Engineer: How does the starting antibody Fv sit on its target, large ribosomal subunit protein eL20 from the TACK group?

Target: MPEVKVFLIEGEMRMGLFKQRFSKTIKALKPEHAVEKLYSLLGSNHKLKRDQITIKRIVELEEEAVVGEAK

Starting design: VH: QVQLVQSGAEVKKPGASVKVSCRASGYTFTLSNYSWVRQAPGQGLEWMGWIIPLIGNTDYSQKLQGRVTMTTDTSTNTVYMELRTLQSDDTAVYYCARIHYSYLSSGGIYEEYVWGQGTTVTVSS VL: DVVMTQSPLSLPVTLGQPASISCRSSQSLLDSDGNNYLNWFQQGPGQSPRRLIYKASNRDSGVPDRFSGSGSGTDFTLKISRVEAEDVGVYYCMQDFYIRYTFGGGTKVEIK

In silico complex, binder last:
């Protein structure tokens, strides 16, 4: 059975003249899927195209780290 | 243990291109961030750019935009840096560096840089 | 790109004495998470760089406790409490807060 994993994805969004950091925790079966979910999330929330989103870091987290972040 | 092994020294003429390789061992290649850093003789370190193999995502230093391209080959766990239109001031040792991520029992994320041995590129007329 | 300025450029020191290196960033490196994204690297003659300090004040794995980092925002300091012969080399600050990383110009530490 494939295991759902948790990924921390961090980077920067370009919004006109402004840049803003992002840090998101995404549940997915694969890191590629987590990246697609991230693009969808940021695009929906901020009306951003993919070329406005620069992913700097992708980290697979252990299940214990996810529980600690749930606050 | 993680090791980064770089290709051998190169001698080039002005106007040529060079492509330096960096092969990673011991870890999942695709999630890491790989940076290239160069050092001209007697000079300081200069960051050139980074790449994330999973998505092919890159960013380059402003100085090198248009002249540098970083690529990967996931079948060989290798990162490449190509520098075009070489000039004599591109003579340097070129290093690759990788960030390795570890989870701490406290729930924090530790980041470790692992450096390759460097590749000397000489550009002479 | 963010400019990183180190001082001094050359630092002759006596064995066993303290040493201090300054680094200034043209833009703040302090994030809303409270961390300063400033690294210190050491490079011995003919060697690859080695990270000493990350996030301004945390020692990297295997780094002796005589090395310490401090500072916030735009001004940062690396201190060596008692310089040893093996500490000879060039020290660089480097910011990885912004997408495009930048190094300081370096500080050469020598035994006089």
């Amino acid at each position: 059975m494939p295991e759902v994993k948790v990924f921390l994805i961090e980077g920067e969004m370009r919004m006109g003249l402004f840049k803003q950091r992002f840090s998101k925790t995404i549940k997915a079966l694969k890191p590629e899927h987590a990246v697609e979910k991230l693009y969808s999330l940021l695009g929906s929330n901020h009306k951003l195209k993919r070329d406005q989103i620069t992913i700097k870091r992708i980290v697979e987290l252990e299940e214990e780290a996810v529980v600690g972040e749930a606050k | 243990q993680v090791q980064l092994v770089q290709s051998g020294a190169e001698v080039k003429k002005p106007g040529a291109s060079v492509k330096v390789s960096c092969r990673a061992s011991g870890y999942t290649f695709t999630l890491s961030n790989y940076s290239w850093v160069r050092q001209a003789p007697g000079q300081g370190l200069e960051w050139m750019g980074w790449i994330i193999p999973l998505i092919g995502n890159t960013d380059y230093s402003q100085k090198l935009q248009g002249r540098v391209t970083m690529t990967t080959d996931t079948s060989t766990n290798t990162v490449y840096m190509e520098l075009r239109t070489l000039q004599s001031d591109d003579t340097a040792v070129y290093y690759c560096a990788r960030i390795h991520y570890s989870y701490l029992s406290s729930g924090g994320i530790y980041e470790e840089y692992v450096w390759g041995q460097g590749t000397t590129v000489t550009v002479s007329s | 790109d963010v400019v990183m300025t180190q001082s001094p450029l050359s630092l002759p020191v006596t064995l066993g004495q303290p040493a201090s290196i300054s680094c200034r960033s043209s833009q703040s490196l302090l994030d809303s998470d409270g961390n300063n994204y400033l690294n210190w690297f050491q490079q011995g003659p003919g060697q690859s760089p080695r990270r000493l300090i990350y996030k301004a004040s945390n020692r990297d794995s295997g780094v002796p406790d005589r090395f310490s980092g401090s500072g916030s925002g735009t001004d940062f300091t690396l201190k060596i409490s008692r310089v040893e012969a093996e500490d000879v080399g060039v020290y660089y600050c480097m910011q990885d807060f912004y997408i495009r990383y930048t190094f300081g110009g370096g500080t050469k530490v020598e035994i006089k």

Analyst: The structures and binding outcomes here are all computational predictions, with nothing measured. Numbering is sequential along each chain, and residues without VH or VL are the target's.

Both chains meet the strand from Thr54 to Val59, while VH Leu31, Leu54 and Ile55 cover helical Pro31, Glu32 and Val35. Salt bridges join VH Glu111 to Arg57 and VL Asp31 to Arg21.

Engineer: Does VH I52V with VL D31N make the modelled binder less effective?

Analyst: Yes, it is predicted to be less effective, so the start remains the incumbent. Valine shortens a side chain that lay against Ile55 and Lys56, and asparagine removes the charge pairing with Arg21. Either could matter, but no reliable pose emerges to show how.

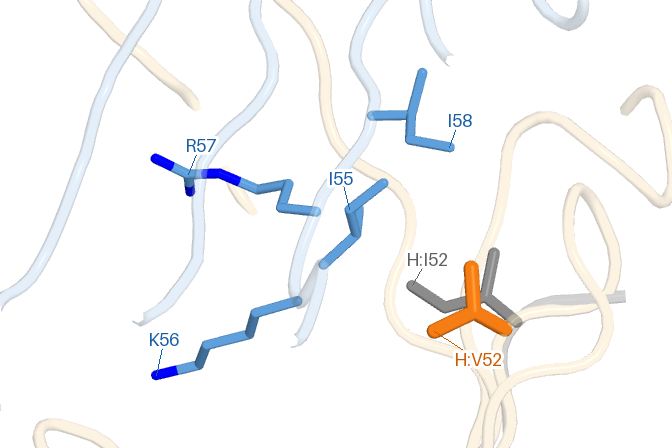
VH I52V overlaid on the earlier pose near target Ile55 and Lys56, with the old side chain gray, the new orange and target residues blue. In every panel, a dashed line is a polar contact in that particular model; the text follows the consensus of the predictions, so the two can differ.

Engineer: Would you call VH N57S/Y103S a stronger or weaker binder?

Analyst: Stronger, by prediction, and it becomes the incumbent. VH Ser57 preserves the hydrogen bond to Ile55's backbone. VH Ser103 still touches Leu61 and adds a bond to Glu62's backbone, which may outweigh VH Asn33 losing its bond to Lys56.

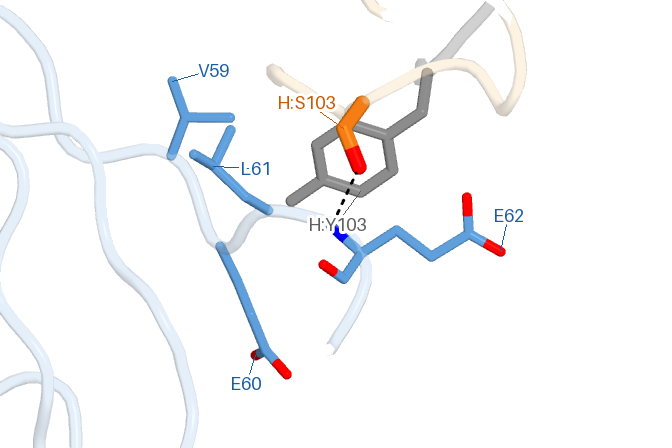
VH Y103S beside target Leu61 and Glu62.

Engineer: Should I expect VL Y37M/F97A to boost binding?

Analyst: No, expect no change, and the incumbent stays. VL residue 37 loses a marginal contact with Arg57. VL Ala97 gives up ring packing on Arg21 but hydrogen-bonds through its backbone to Arg21 and Lys56, perhaps compensating. The VL Asp31 salt bridge also disappears.

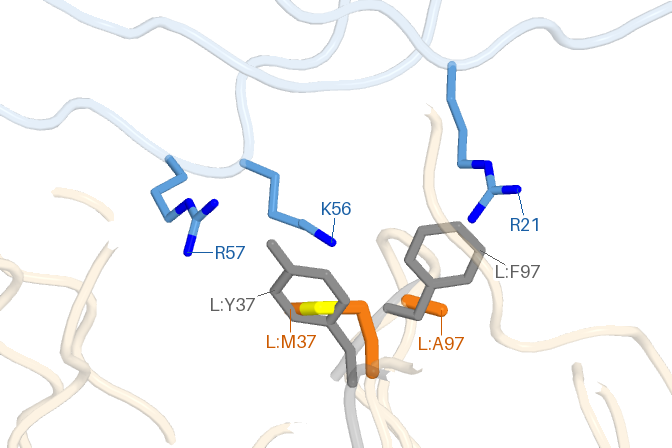
VL Y37M/F97A near target Arg21, Lys56 and Arg57.

Engineer: Does VL D33K/I99T impair binding?

Analyst: No, it improves predicted binding and is carried forward. VL Thr99 retains isoleucine's packing on Glu12, Thr54 and Lys56 while adding hydrogen bonds to Glu12, so a hydroxyl seems to suit this polar patch. VL Lys33, previously without a steady contact, only grazes Ser23. VH Asn33 regains its bond and the VL Asp31 salt bridge drops out, so the credit is hard to assign.

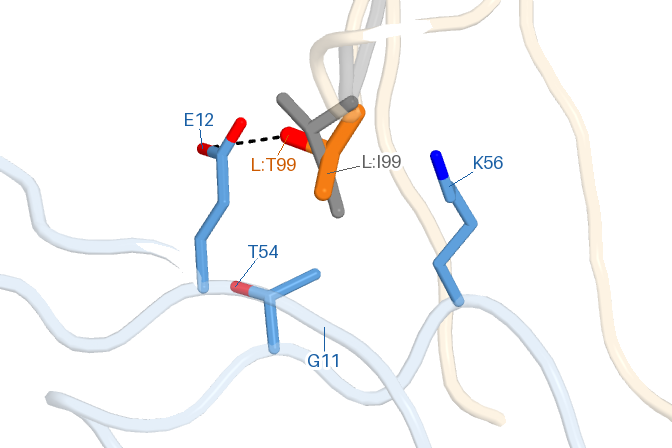
VL I99T among target Glu12, Thr54 and Lys56.

Engineer: What is the net effect of VH S102Y with VL Y98G?

Analyst: A predicted net gain, giving a new incumbent. VH residue 102 only brushes Val59, before and after. VL Gly98 trades tyrosine's packing on Glu12 for a backbone hydrogen bond to Lys56. Glycine's flexibility may let CDR-L3 settle against the strand.

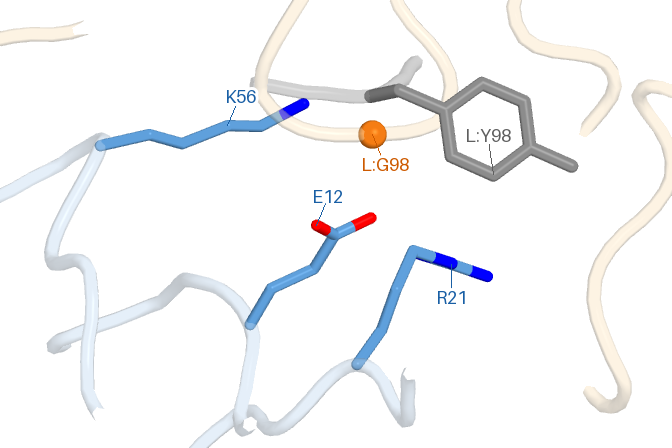
VL Y98G near target Glu12, Arg21 and Lys56.

Engineer: Could VH L31V with VL G98E boost affinity?

Analyst: No, predicted affinity falls sharply, so both are dropped. VH Val31 still covers Pro31 and Ile58. VL Glu98 gains a salt bridge to Lys19, but loses the Lys56 bond and brings negative charge close to Glu12. That looks the likelier cause, especially as packing on Arg21, Thr54 and Arg57 also thins.

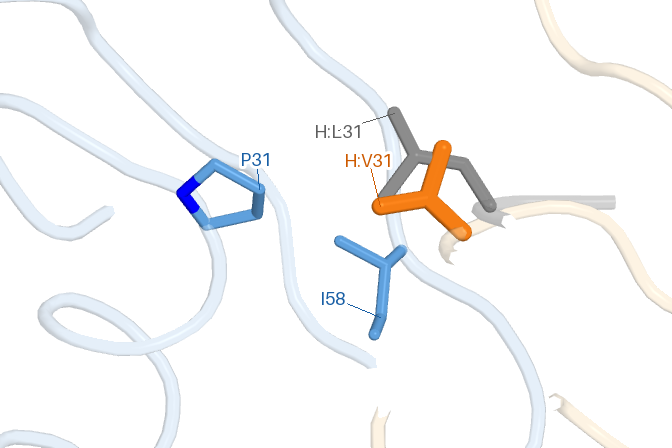
VH L31V against target Pro31 and Ile58.

Engineer: Does VH I109R with VL Y54G make the modelled binder less effective?

Analyst: Yes, predicted binding is weaker, and the incumbent stands. VH Ile109 rests on Leu8, Arg57 and Val59, whereas arginine scarcely reaches Leu8. A positive charge probably suits this greasy patch beside Arg57 poorly. The VH Ser103 bond to Glu62 goes too. VL residue 54, in the framework, has no steady contact either way.

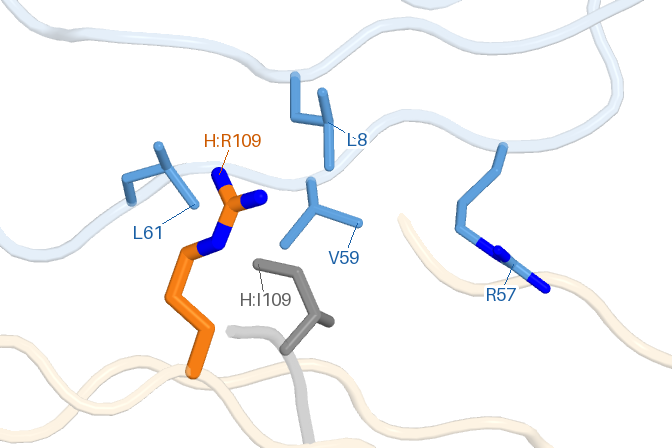
VH I109R by target Leu8, Arg57 and Val59.

Engineer: Would VH S103G/L104M be stronger or weaker?

Analyst: Neither; it is predicted to be comparable and is not kept. VH Gly103 loses Leu61 but bonds backbone to backbone with Glu62. VH Met104 newly packs against Glu62 and Glu64, and VH Ser105 and Ser106 add hydrogen bonds there. These extra contacts bring no evident benefit.

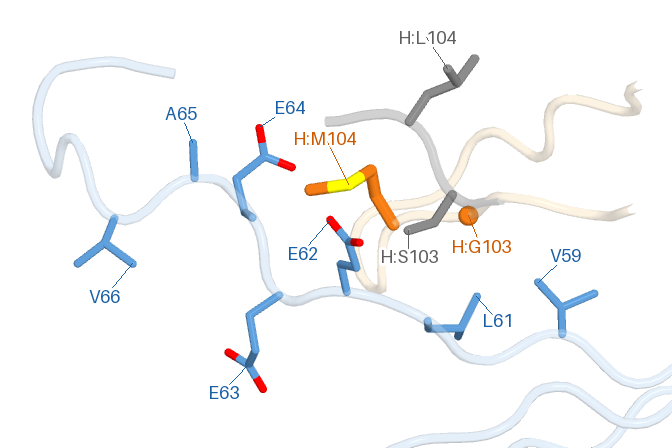
VH S103G/L104M along target Leu61 to Glu64.

Engineer: Should I expect a boost from VH Y101N with VL F97Y?

Analyst: No, expect no change, so the incumbent remains. VH Asn101 maintains contact with Arg57 and Val59 and adds a hydrogen bond to Arg57, suggesting the ring is dispensable. VL Tyr97 lies on Arg21 as phenylalanine did, adding a backbone bond to it.

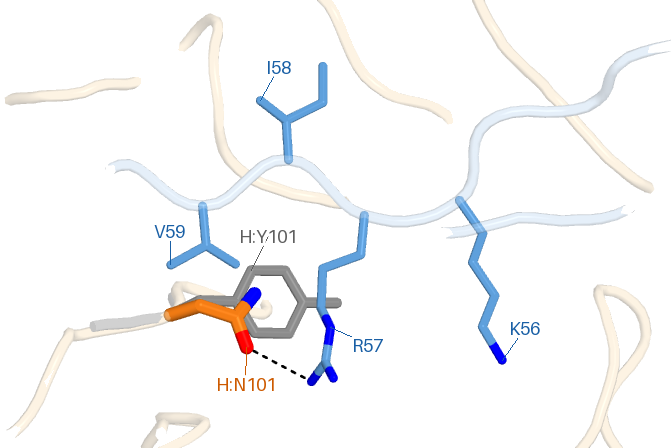
VH Y101N beside target Arg57 and Val59.

Engineer: Does VH W50V/S103F impair binding?

Analyst: Yes, predicted binding is impaired, and neither is kept. Valine seems too small to replace tryptophan's broad contact with Thr54 and Lys56. VH Phe103 touches Leu61 but lacks serine's bond to Glu62, and VH Ser57 loses its bond to Ile55. Either change could be responsible.

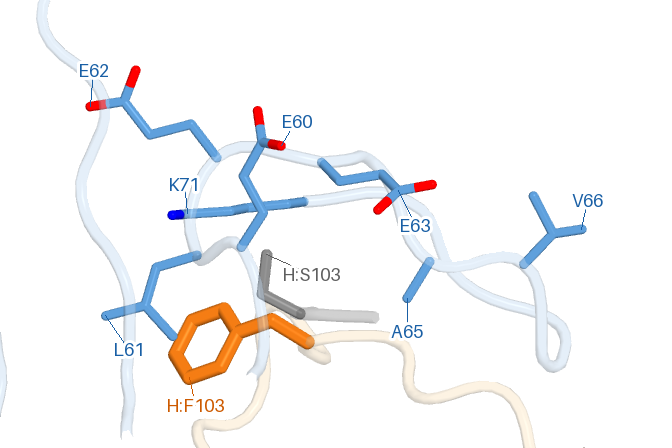
VH S103F near target Leu61 and Glu62.

Engineer: What is the net effect of VH S103G with VL D60N?

Analyst: No net effect is predicted, leaving the incumbent in place. Glycine again swaps serine's contacts for a backbone bond to Glu62. Its neighbors engage Glu62 and Glu64, while VH Ile109 slips off Arg57 and Val59, possibly an even trade. VL residue 60 makes no lasting contact in either form.

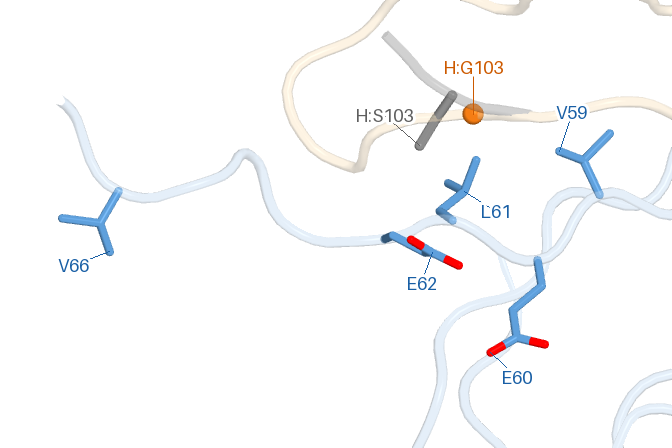
VH S103G near target Leu61 and Glu62.

Engineer: Could VH Y110E with VL R100S boost affinity?

Analyst: No, a large decline is predicted, so both are discarded. Neither position steadily touches the target, before or after. VH Ile109 loses Arg57, but so it does in neutral variants, and the contacts don't explain the result. These residues might support the CDR3 loops.

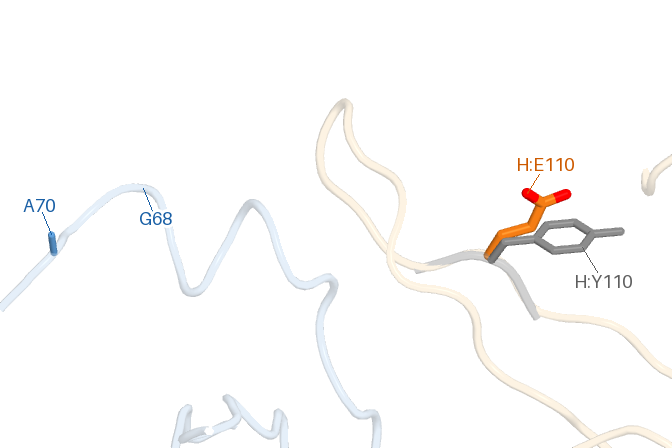
VH Y110E with target Gly68 and Ala70.

Engineer: Does VH I52L with VL Y101L make the modelled binder less effective?

Analyst: No, it is predicted to be equally effective, and the incumbent holds. VH residue 52 shifts its packing from Lys56 to Ile58, apparently an acceptable exchange for a similarly sized hydrophobe. VL Leu101 skims Lys56 as tyrosine did.

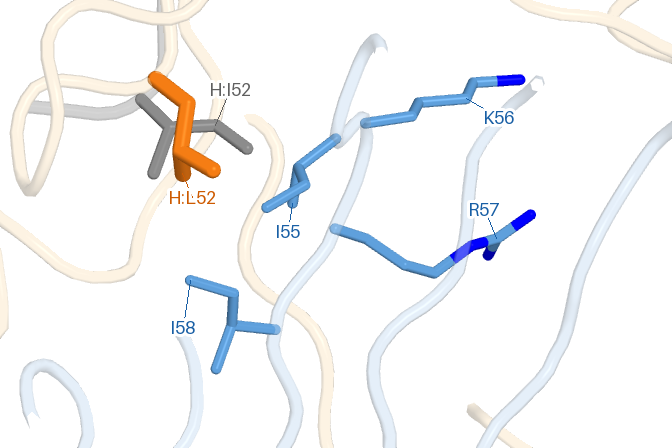
VH I52L along target Ile55 to Ile58.

Engineer: Would VH E111D with VL G98Y be stronger or weaker?

Analyst: Much weaker, by prediction, so it is set aside. The shorter VH Asp111 loses the salt bridge to Arg57. Restoring VL Tyr98 exchanges the Lys56 backbone bond for faint contacts with Glu12 and Lys56. Both losses plausibly contribute.

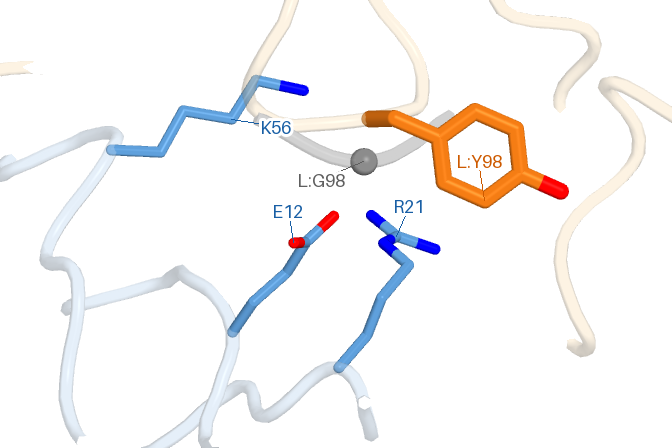
VL G98Y near target Glu12, Arg21 and Lys56.

Engineer: Should I expect VH Y101I with VL T99N to boost binding?

Analyst: No, expect a steep decline, and the incumbent stays. VH Ile101 keeps Val59 but loses Arg57. VL Asn99 loses the Glu12 hydrogen bond and most of threonine's packing, so polarity alone seems insufficient. The pose shifts, pulling VH Leu31 off Ile58 and VH Ile109 off Leu8 and Val59.

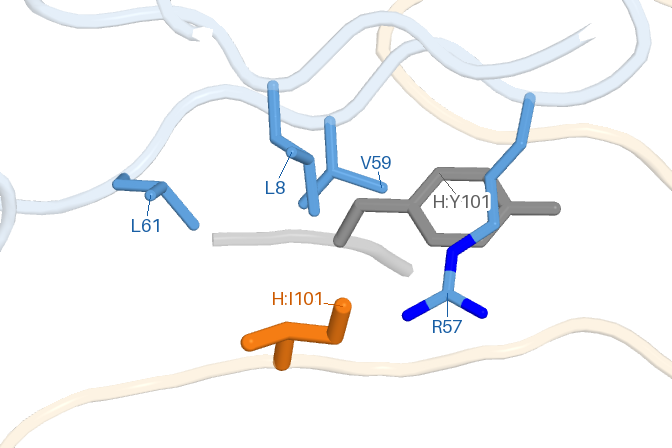
VH Y101I near target Arg57 and Val59, with the old binder overlaid on the new pose.

Engineer: Which design comes out best?

Analyst: The one with VH N57S/S102Y/Y103S and VL D33K/Y98G/I99T. It is predicted to bind far better than the start, with a confidently modelled interface that includes the VL Asp31 salt bridge.

Final design: VH: QVQLVQSGAEVKKPGASVKVSCRASGYTFTLSNYSWVRQAPGQGLEWMGWIIPLIGSTDYSQKLQGRVTMTTDTSTNTVYMELRTLQSDDTAVYYCARIHYYSLSSGGIYEEYVWGQGTTVTVSS VL: DVVMTQSPLSLPVTLGQPASISCRSSQSLLDSKGNNYLNWFQQGPGQSPRRLIYKASNRDSGVPDRFSGSGSGTDFTLKISRVEAEDVGVYYCMQDFGTRYTFGGGTKVEIK

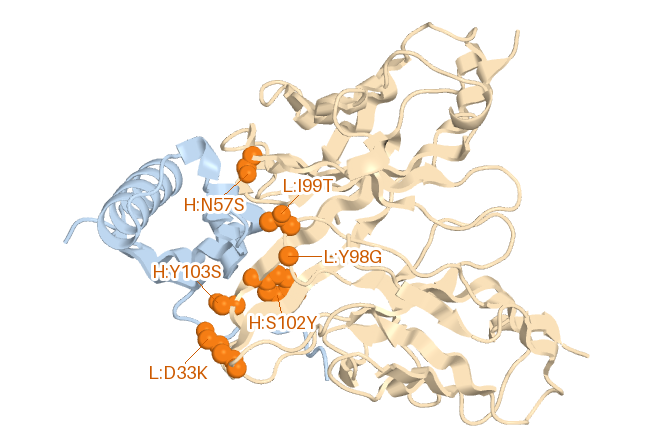
The final complex, with the target pale blue, the binder pale orange and side chains differing from the start as orange spheres.

Engineer: What does this target want from a binder?

Analyst: The changes came in pairs, so individual preferences are inferred. The predictions favor a close fit along Thr54 to Val59: backbone bonds to Lys56 from VL Asp96, Phe97 and Gly98, a broad ring at VH Trp50, and VL Thr99 bonding to Glu12. They favor hydrophobes at VH 31, 52, 54, 55 and 109, and small residues at VH 57 and 103 that bond to target backbone. VH Glu111 and VL Asp31 supply acids for Arg57 and Arg21, while tyrosine or asparagine at VH 101 maintains contact with Arg57.

They disfavor bulk or negative charge at VL 98, arginine at VH 109, asparagine at VL 99, and shortening VH 50 or 111. They also argue against changing VH Tyr110 and VL Arg100 together, although neither steadily touches the target.